A nanobody at this site has to satisfy two kinds of chemistry at once. Strands of the target present nonpolar side chains that can be covered, while the polar and charged groups around them need new partners for any water they give up. The target is an AraC-type arabinose-binding/dimerisation domain-containing protein from Bacteroidota, and the sequence used may be just one domain of it. All structures and binding effects described here are computed estimates, which only experiments could confirm.

Target sequence: MQAKYNEATVNRPKGDRVIDAPFVQIDVEKYSRQLKKEPAWEKSDRNSITVFKTVGFTMVIMRLHKDASMNNSVDGLLTIQVLEGSIECMVGSKTTTVEKNQLVTLHPEVVHTIRAREDSLLLLTNNIAI

Starting nanobody: EVQLLESGGGLVQPGGSLRLSCAASGRTYDINVMAWFRQAPGKERELVSEIWSRGTTNYADSVKGRFTISRDNSKNTLYLQMNSLKPEDTAVYYCNAIPDNYLKKKPYWGQGTLVTVSS

The predicted pose of the binder on its target:
């Protein structure tokens, strides 16, 4: 299996990051610091980076400013883990607070809203059955 | 899904003004950056201006001081005010929206609106 590298985005040039290989080490602290230093952090209520992506599996590290909000549903089994700060997760009329070292799982197509209660760092995975 | 619909293009004389609009619909809450691109005949598509979710703007050197990008979040509408138009501004103008929504969804594009600056 040949290593695969990131594509260019508005935030980042092509090719500096291995995103798929037989073995990939992911230094979460490194990416956490990088996300704070990039211009997007000051220009937006969020910044995120894909740290691993293969067929049927995607892993993202995301920073949110306080009060940043997202409404979503995804086509796989989604996990959202809070590494720093805290968020609210709303599904239908139910709201759950997710604190540091807690996480939620969401089945495919479950509509949810998250809102950062404070500046937060999240680890997200999406698993699609293949 | 996000749909983008541009309007406001047309024929204008040099020195004139136009205001482009881009109506966004669907899952617009996740849009981190909105932008205008343009493509003149025989040239590559180029960035004209962008606006980030916290209001920071950026402009191509060729349009600084003449064009103003803005966004009305209550109407989910992106604008480009184009003043002091020149023949070199003739192009199809495209609305672009880039989400930051967990999984780095691909950019959305409108169908474009033609701006012709000619005597």
């Amino acid at each position: 299996m040949q290593a695969k590298y990131n594509e260019a985005t508005v935030n980042r040039p092509k090719g500096d990051r291995v995103i798929d290989a037989p073995f990939v080490q992911i230094d979460v602290e490194k990416y956490s610091r990088q996300l704070k230093k990039e211009p997007a952090w000051e220009k937006s209520d969020r910044n995120s980076i894909t740290v691993f992506k293969t067929v049927g599996f995607t892993m993202v590290i995301m920073r949110l400013h306080k009060d940043a909000s997202m409404n979503n549903s995804v086509d796989g089994l989604l996990t959202i883990q809070v590494l720093e700060g805290s968020i609210e997760c709303m599904v239908g009329s139910k709201t759950t607070t997710v604190e540091k070292n807690q996480l939620v799982t969401l089945h495919p197509e479950v509509v949810h809203t998250i809102r950062a209660r404070e500046d937060s760092l999240l680890l997200l995975t999406n698993n699609i059955a293949i | 899904e996000v749909q983008l619909l541009e309007s406001g293009g047309g024929l204008v004389q040099p020195g004139g003004s136009l205001r482009l609009s881009c109506a966004a619909s669907g899952r617009t809450y996740d849009i981190n950056v909105m932008a205008w691109f343009r493509q003149a005949p025989g040239k590559e598509r180029e960035l004209v201006s962008e606006i980030w979710s916290r209001g920071t703007t950026n402009y191509a050197d060729s349009v600084k001081g003449r064009f103003t990008i803005s966004r009305d979040n209550s109407k989910n509408t992106l604008y480009l005010q184009m003043n002091s138009l020149k023949p070199e501004d003739t192009a199809v103008y495209y609305c672009n929206a880039i989400p930051d929504n967990y999984l780095k969804k691909k950019p959305y594009w409108g169908q474009g609106t033609l701006v012709t600056v000619s005597s």

Residues are numbered sequentially along each chain, without an antibody numbering scheme. In the starting model, the binder's CDR1 loop hydrogen bonds to target Ser44, Asn71 and Asn72, and CDR2 lies against target Lys43 and its neighbors. CDR3 reaches from target Arg46 across a largely nonpolar patch that includes Leu78, Ile114 and Leu124. Each mutant is made from the best design so far and compared with it.

The first mutant has glycine in place of Asp100 in CDR3, and it is predicted to bind more weakly. The aspartate rests against target Arg46, hydrogen bonds to it through the backbone, and also bonds to target Ser48. With glycine, the nanobody cannot be placed reliably on the target. Losing the side chain and loosening the loop could both contribute.

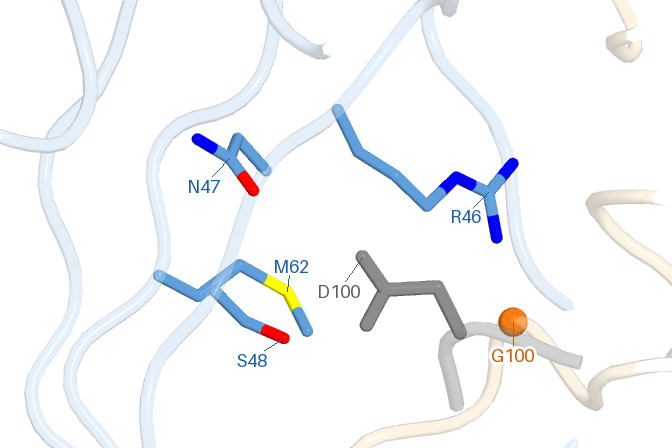
Glycine in place of Asp100 near target Arg46, Asn47 and Ser48, with the old side chain in gray, the new residue in orange and the target's residues in blue. In every panel, a dashed line is a polar contact in that particular model; the text counts only contacts that most of the models share.

With asparagine in place of Asp30 in CDR1 and serine in place of Lys104 in CDR3, the nanobody is predicted to bind more tightly. Asp30 only grazes the target, whereas asparagine, whose amide can donate a hydrogen bond, engages the backbone of target Asn71. Ser104 makes no lasting contact, but it removes a positive charge from beside target Arg12, although binder Lys105 now approaches that arginine instead. Binder Tyr102 also gains contact with target Met62. Either mutation could be responsible, and both are carried forward.

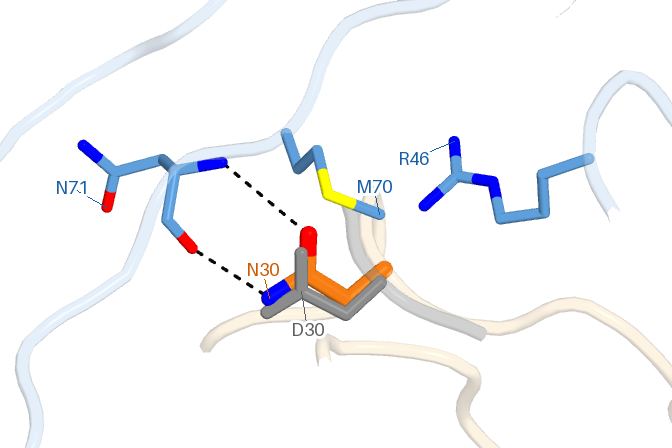
Asparagine in place of Asp30, with target Arg46, Met70 and Asn71.

Serine in place of Asp100 gives a mutant predicted to bind more weakly. As with glycine, no dependable arrangement of the complex emerges. In this sequence, a small hydroxyl side chain apparently cannot stand in for the aspartate beside target Arg46 and Ser48, so Asp100 stays.

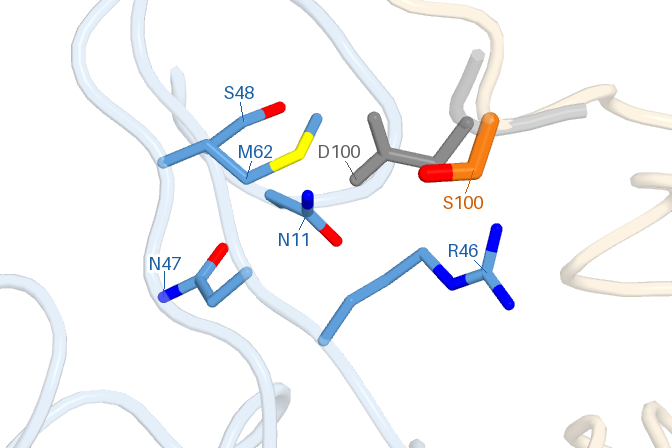
Serine in place of Asp100, with target Arg46, Asn47, Ser48 and Met62.

The next mutant carries phenylalanine in place of Leu103 in CDR3 and is predicted to bind more tightly. Leucine touches target Thr58, Val74 and Asn126. The aromatic ring keeps these partners and extends to Val60, Leu78, Leu124 and Thr125, which suggests that it fills nonpolar space the leucine leaves open. Nearby, binder Asp100 trades its bond to Ser48 for a salt bridge with Arg46, and binder Asn30 gains a backbone hydrogen bond to that same arginine. This becomes the best design so far.

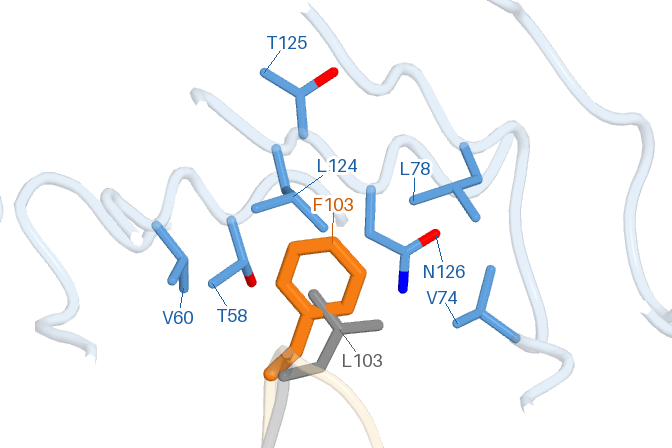
Phenylalanine in place of Leu103, among target Thr58, Val60, Val74, Leu78, Leu124, Thr125 and Asn126.

Aspartate in place of Asn32 in CDR1, together with serine in place of Asp100, is predicted to make the nanobody bind more tightly. Asp32 preserves the hydrogen bond to target Ser44. Ser100 gives up the salt bridge but lies against target Arg46 and bonds to it through the backbone, while binder Tyr29 settles onto target Ser69 and Met70.

The same serine was unfavorable earlier, so its effect depends on the surrounding sequence. Perhaps Asp32 replaces the negative charge lost near Arg46, although it forms no salt bridge here, and the arrival of Phe103 may matter too. Both mutations are kept.

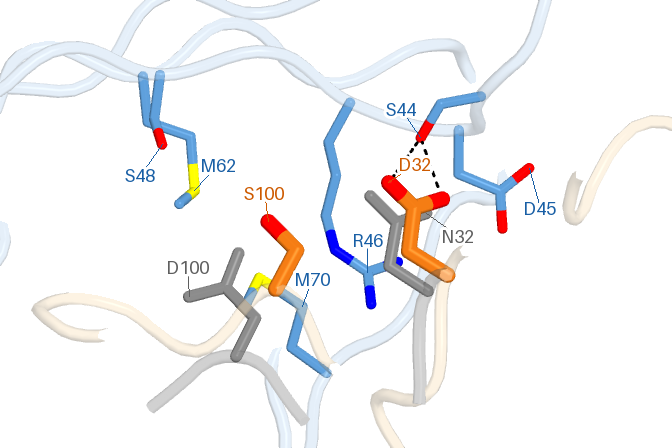
Aspartate in place of Asn32 and serine in place of Asp100, with target Ser44, Asp45, Arg46 and Ser48.

With alanine in place of Ser100, the nanobody is predicted to bind more weakly. Alanine still touches target Arg46, but the backbone hydrogen bonds to that arginine from binder positions 100 and 30 both disappear. A new salt bridge from binder Arg54 to target Asp45 does not appear to compensate. Since only a hydroxyl is removed, that group may help hold the loops in a shape suited to those bonds.

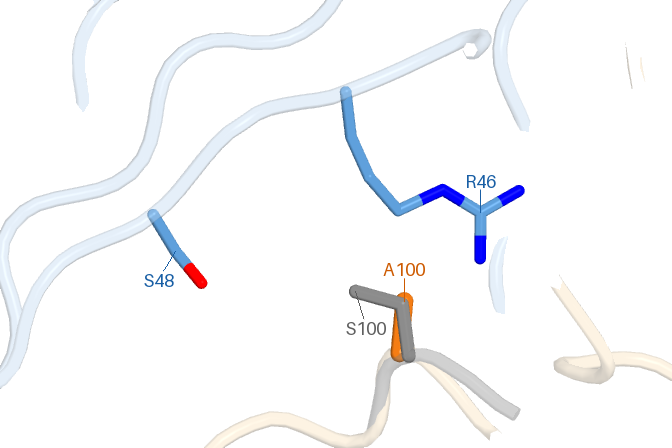
Alanine in place of Ser100, with target Arg46 and Ser48.

Another mutant combines aspartate in place of Tyr29 in CDR1 with arginine in place of Pro99 in CDR3, and it is predicted to bind more weakly. The tyrosine hydrogen bonds to target Ser69 and lies along Ser69, Met70 and Asn71, while the proline has no persistent partner. Both new residues bond to the backbone of Asn71, and binder Asp32 gains a salt bridge with Arg46. However, the ring's broad contact is gone, binder Ile98 leaves target Val10, and Ser100 leaves Arg46. The new polar bonds seem a poor exchange, though the cost cannot be divided between the mutations.

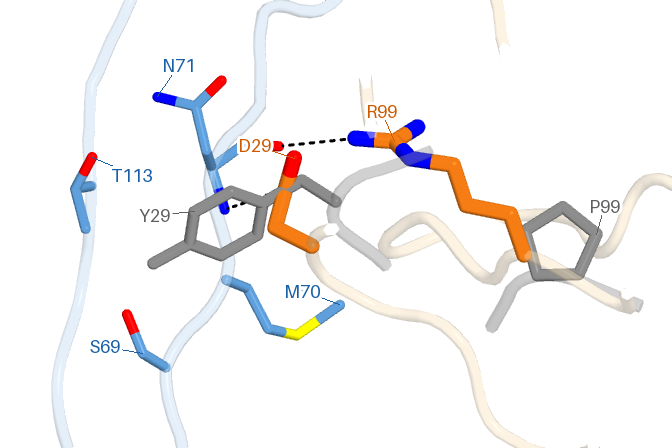
Aspartate in place of Tyr29 and arginine in place of Pro99, with target Ser69, Met70 and Asn71.

When aspartate in place of Tyr29 is paired with glycine in place of Asn101 in CDR3, the mutant is predicted to bind far more weakly. This time Asp29 merely brushes target Asn71. Position 101 is marginal to the interface with either residue, yet binder Ile98 loses Val10 and Asn30 loses its bond to Arg46. Glycine may make CDR3 too flexible, adding to the loss of the tyrosine, but neither mutation is tested alone.

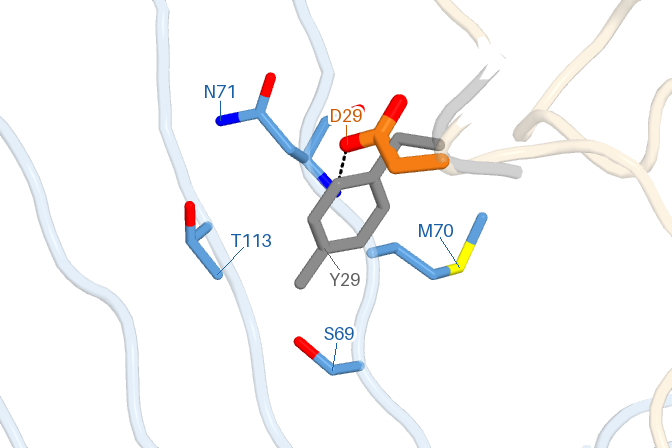
Aspartate in place of Tyr29, with target Ser69, Met70, Asn71 and Thr113.

Tyrosine in place of Trp52 in CDR2 and aspartate in place of Asn101 yield a mutant predicted to bind more weakly. Either aromatic ring rests on target Lys43, and position 101 still only skims Met62, Met70 and Asn72, so the direct contacts explain little. The losses lie elsewhere, in the backbone hydrogen bonds from binder Arg54 to Lys43 and from Asn30 and Ser100 to Arg46. The loops may be seated a little differently.

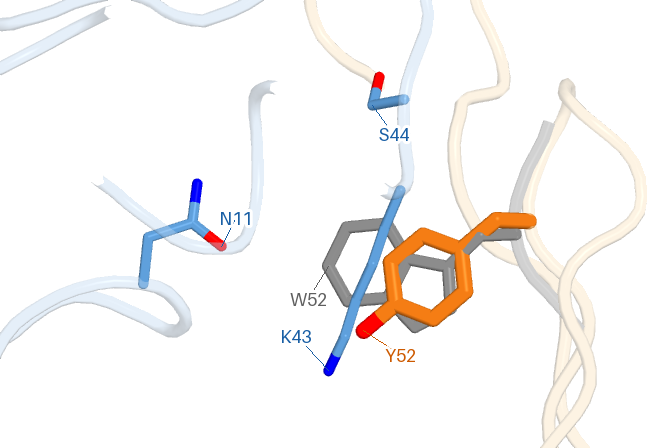
Tyrosine in place of Trp52, with target Asn11, Lys43 and Ser44.

On its own, arginine in place of Pro99 leaves the nanobody predicted to bind more weakly. Neither residue has a stable hold on the target. Binder Asp32 again pairs with Arg46, but Tyr29 comes away from target Ser69 and Met70. Proline restricts the backbone, so its role may be to shape CDR3 and, indirectly, the neighboring CDR1.

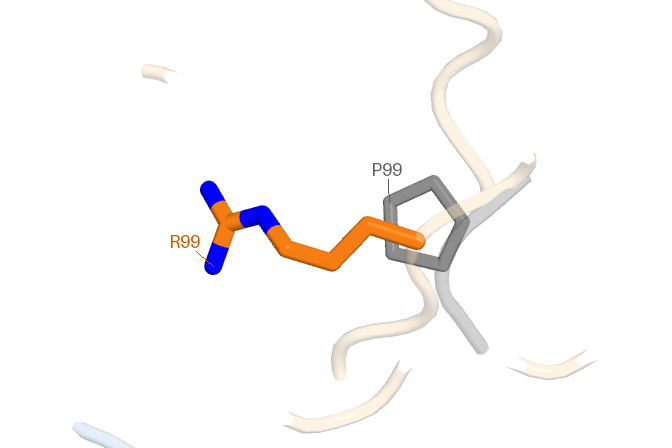
Arginine in place of Pro99, with no target residue close enough to be drawn.

A mutant with serine in place of Arg27 in CDR1 is predicted to bind about as tightly as the best design so far. The arginine hydrogen bonds to the target in the starting model, but by now it only grazes target Asn72 and Ser73. Serine makes no regular contact, so little seems to be lost. With no gain either, Arg27 is retained.

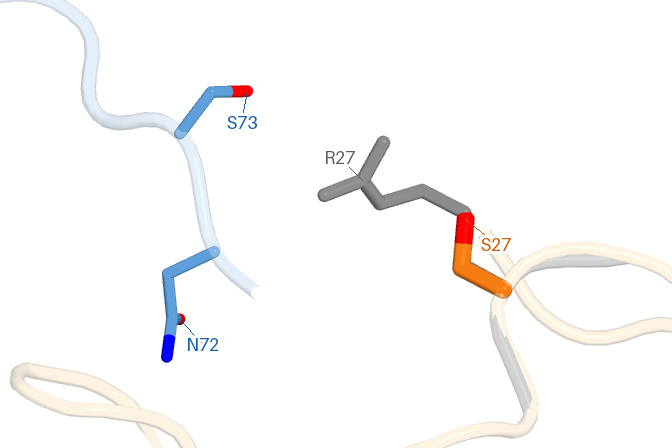
Serine in place of Arg27, with target Asn72 and Ser73.

Given methionine in place of Asn30, the nanobody is predicted to bind far more weakly. Asparagine ties together separate parts of the target, bonding to Arg46 through its own backbone, touching Met70 and bonding to the backbone of Asn71. Methionine keeps none of this and scarcely reaches Asn72, and binder Tyr29 also loses Ser69 and Met70. A longer side chain with no hydrogen bond donor probably cannot occupy this polar niche.

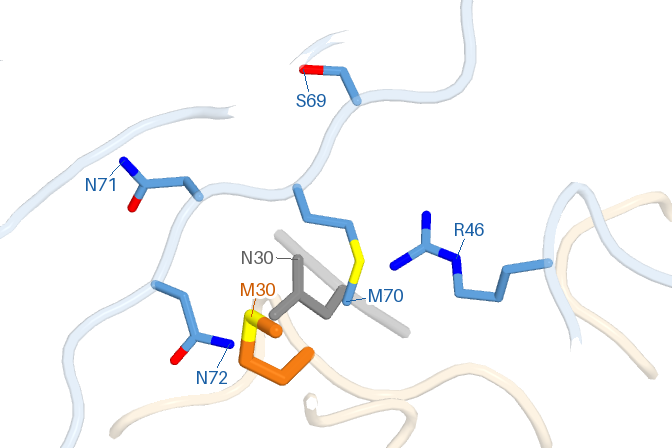
Methionine in place of Asn30, with target Arg46, Ser69, Met70, Asn71 and Asn72.

Arginine in place of Pro99, combined with lysine in place of Ser104, produces a mutant predicted to bind more weakly. Neither position engages the target consistently, before or after. As with Arg99 alone, Asp32 gains its salt bridge and Tyr29 loses Ser69 and Met70. The loss of proline could therefore account for the result, and the effect of restoring the lysine is unclear.

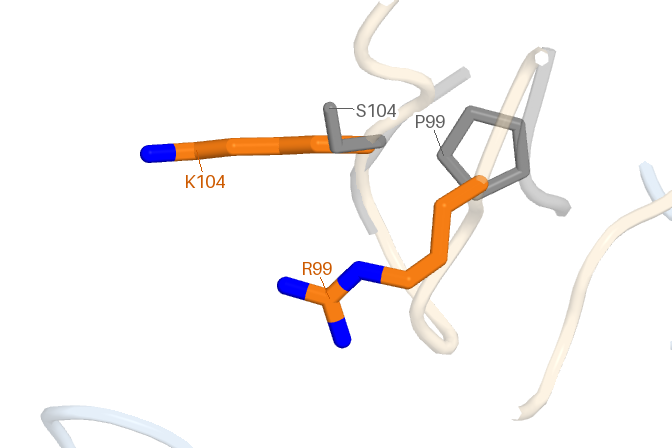
Arginine in place of Pro99 and lysine in place of Ser104, with no target residue close enough to be drawn.

With histidine in place of Tyr102 in CDR3, the mutant is predicted to bind more weakly. Tyrosine nestles among target Met62, Met70, Leu78, Ile80, Ile114 and Leu124 and hydrogen bonds to His112. Histidine keeps that bond and much of the packing but loses Met62 and Ile80, and binder Asn30 loses its bond to Arg46. The smaller, more polar ring probably fills this hydrophobic pocket less well.

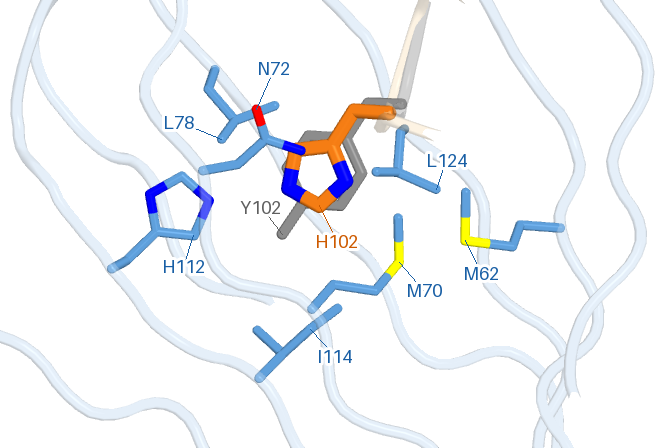
Histidine in place of Tyr102, with target Met62, Met70, Leu78, His112, Ile114 and Leu124.

A mutant with histidine in place of Ser53 and glutamate in place of Thr56, both in CDR2, is predicted to bind more weakly. Histidine rests on target Asp45, which serine hardly reaches. Glutamate lies against target Lys43 as threonine does, without forming the salt bridge their charges might suggest. Meanwhile, binder Asn30 and Ser100 lose their backbone bonds to Arg46, perhaps because the bulkier CDR2 shifts the nanobody.

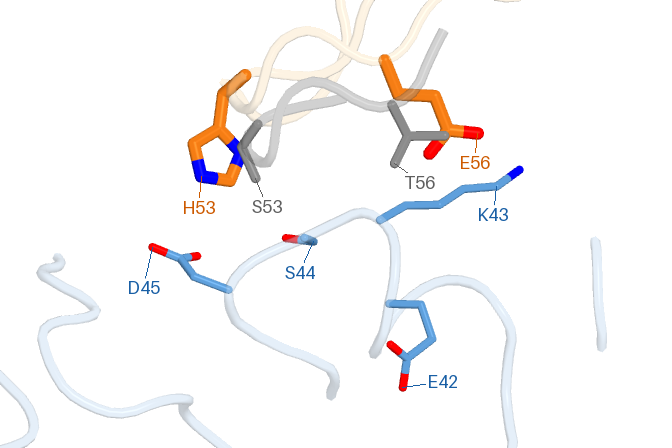
Histidine in place of Ser53 and glutamate in place of Thr56, with target Glu42, Lys43, Ser44 and Asp45.

The best design overall carries Asn30, Asp32, Ser100, Phe103 and Ser104. It is predicted to bind far more tightly than the starting nanobody, although its interface is modelled with only moderate confidence.

Final nanobody: EVQLLESGGGLVQPGGSLRLSCAASGRTYNIDVMAWFRQAPGKERELVSEIWSRGTTNYADSVKGRFTISRDNSKNTLYLQMNSLKPEDTAVYYCNAIPSNYFSKKPYWGQGTLVTVSS

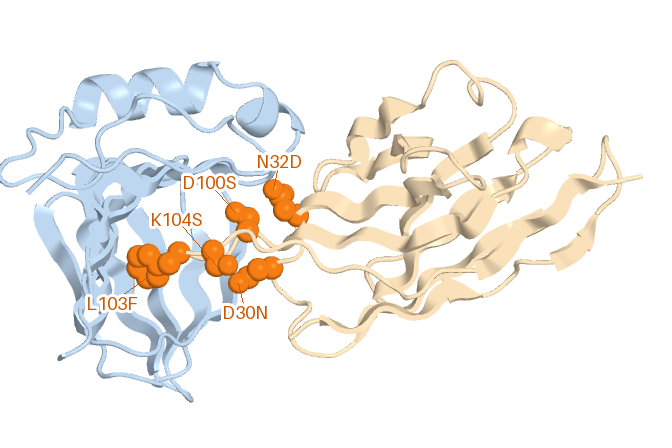
The final complex, with the target in pale blue, the binder in pale orange and the side chains that differ from the start as orange spheres.

Against this target, the predictions favor large aromatic side chains in CDR3: tyrosine at binder position 102, reaching target Met62 and Ile80 while bonding to His112, and phenylalanine at 103, covering Val60, Val74, Leu78 and Leu124. At the polar edge, they favor a compact amide at binder position 30 and the pairing of Asp32 with Ser100, an arrangement that bonds to target Ser44, Arg46 and Asn71. Binder Tyr29 lies along target Ser69 and Met70, Trp52 and Arg54 hold target Lys43, and Pro99 seems to support the loops, while position 27 tolerates a much smaller residue.

The predictions argue against smaller side chains at binder positions 102 and 103, methionine at 30, arginine at 99, and glycine or alanine at 100. They also discourage removing Asp100 without supporting changes elsewhere. A new salt bridge is no sure gain in these models when it costs Tyr29 its contacts or breaks the backbone hydrogen bonds to target Arg46.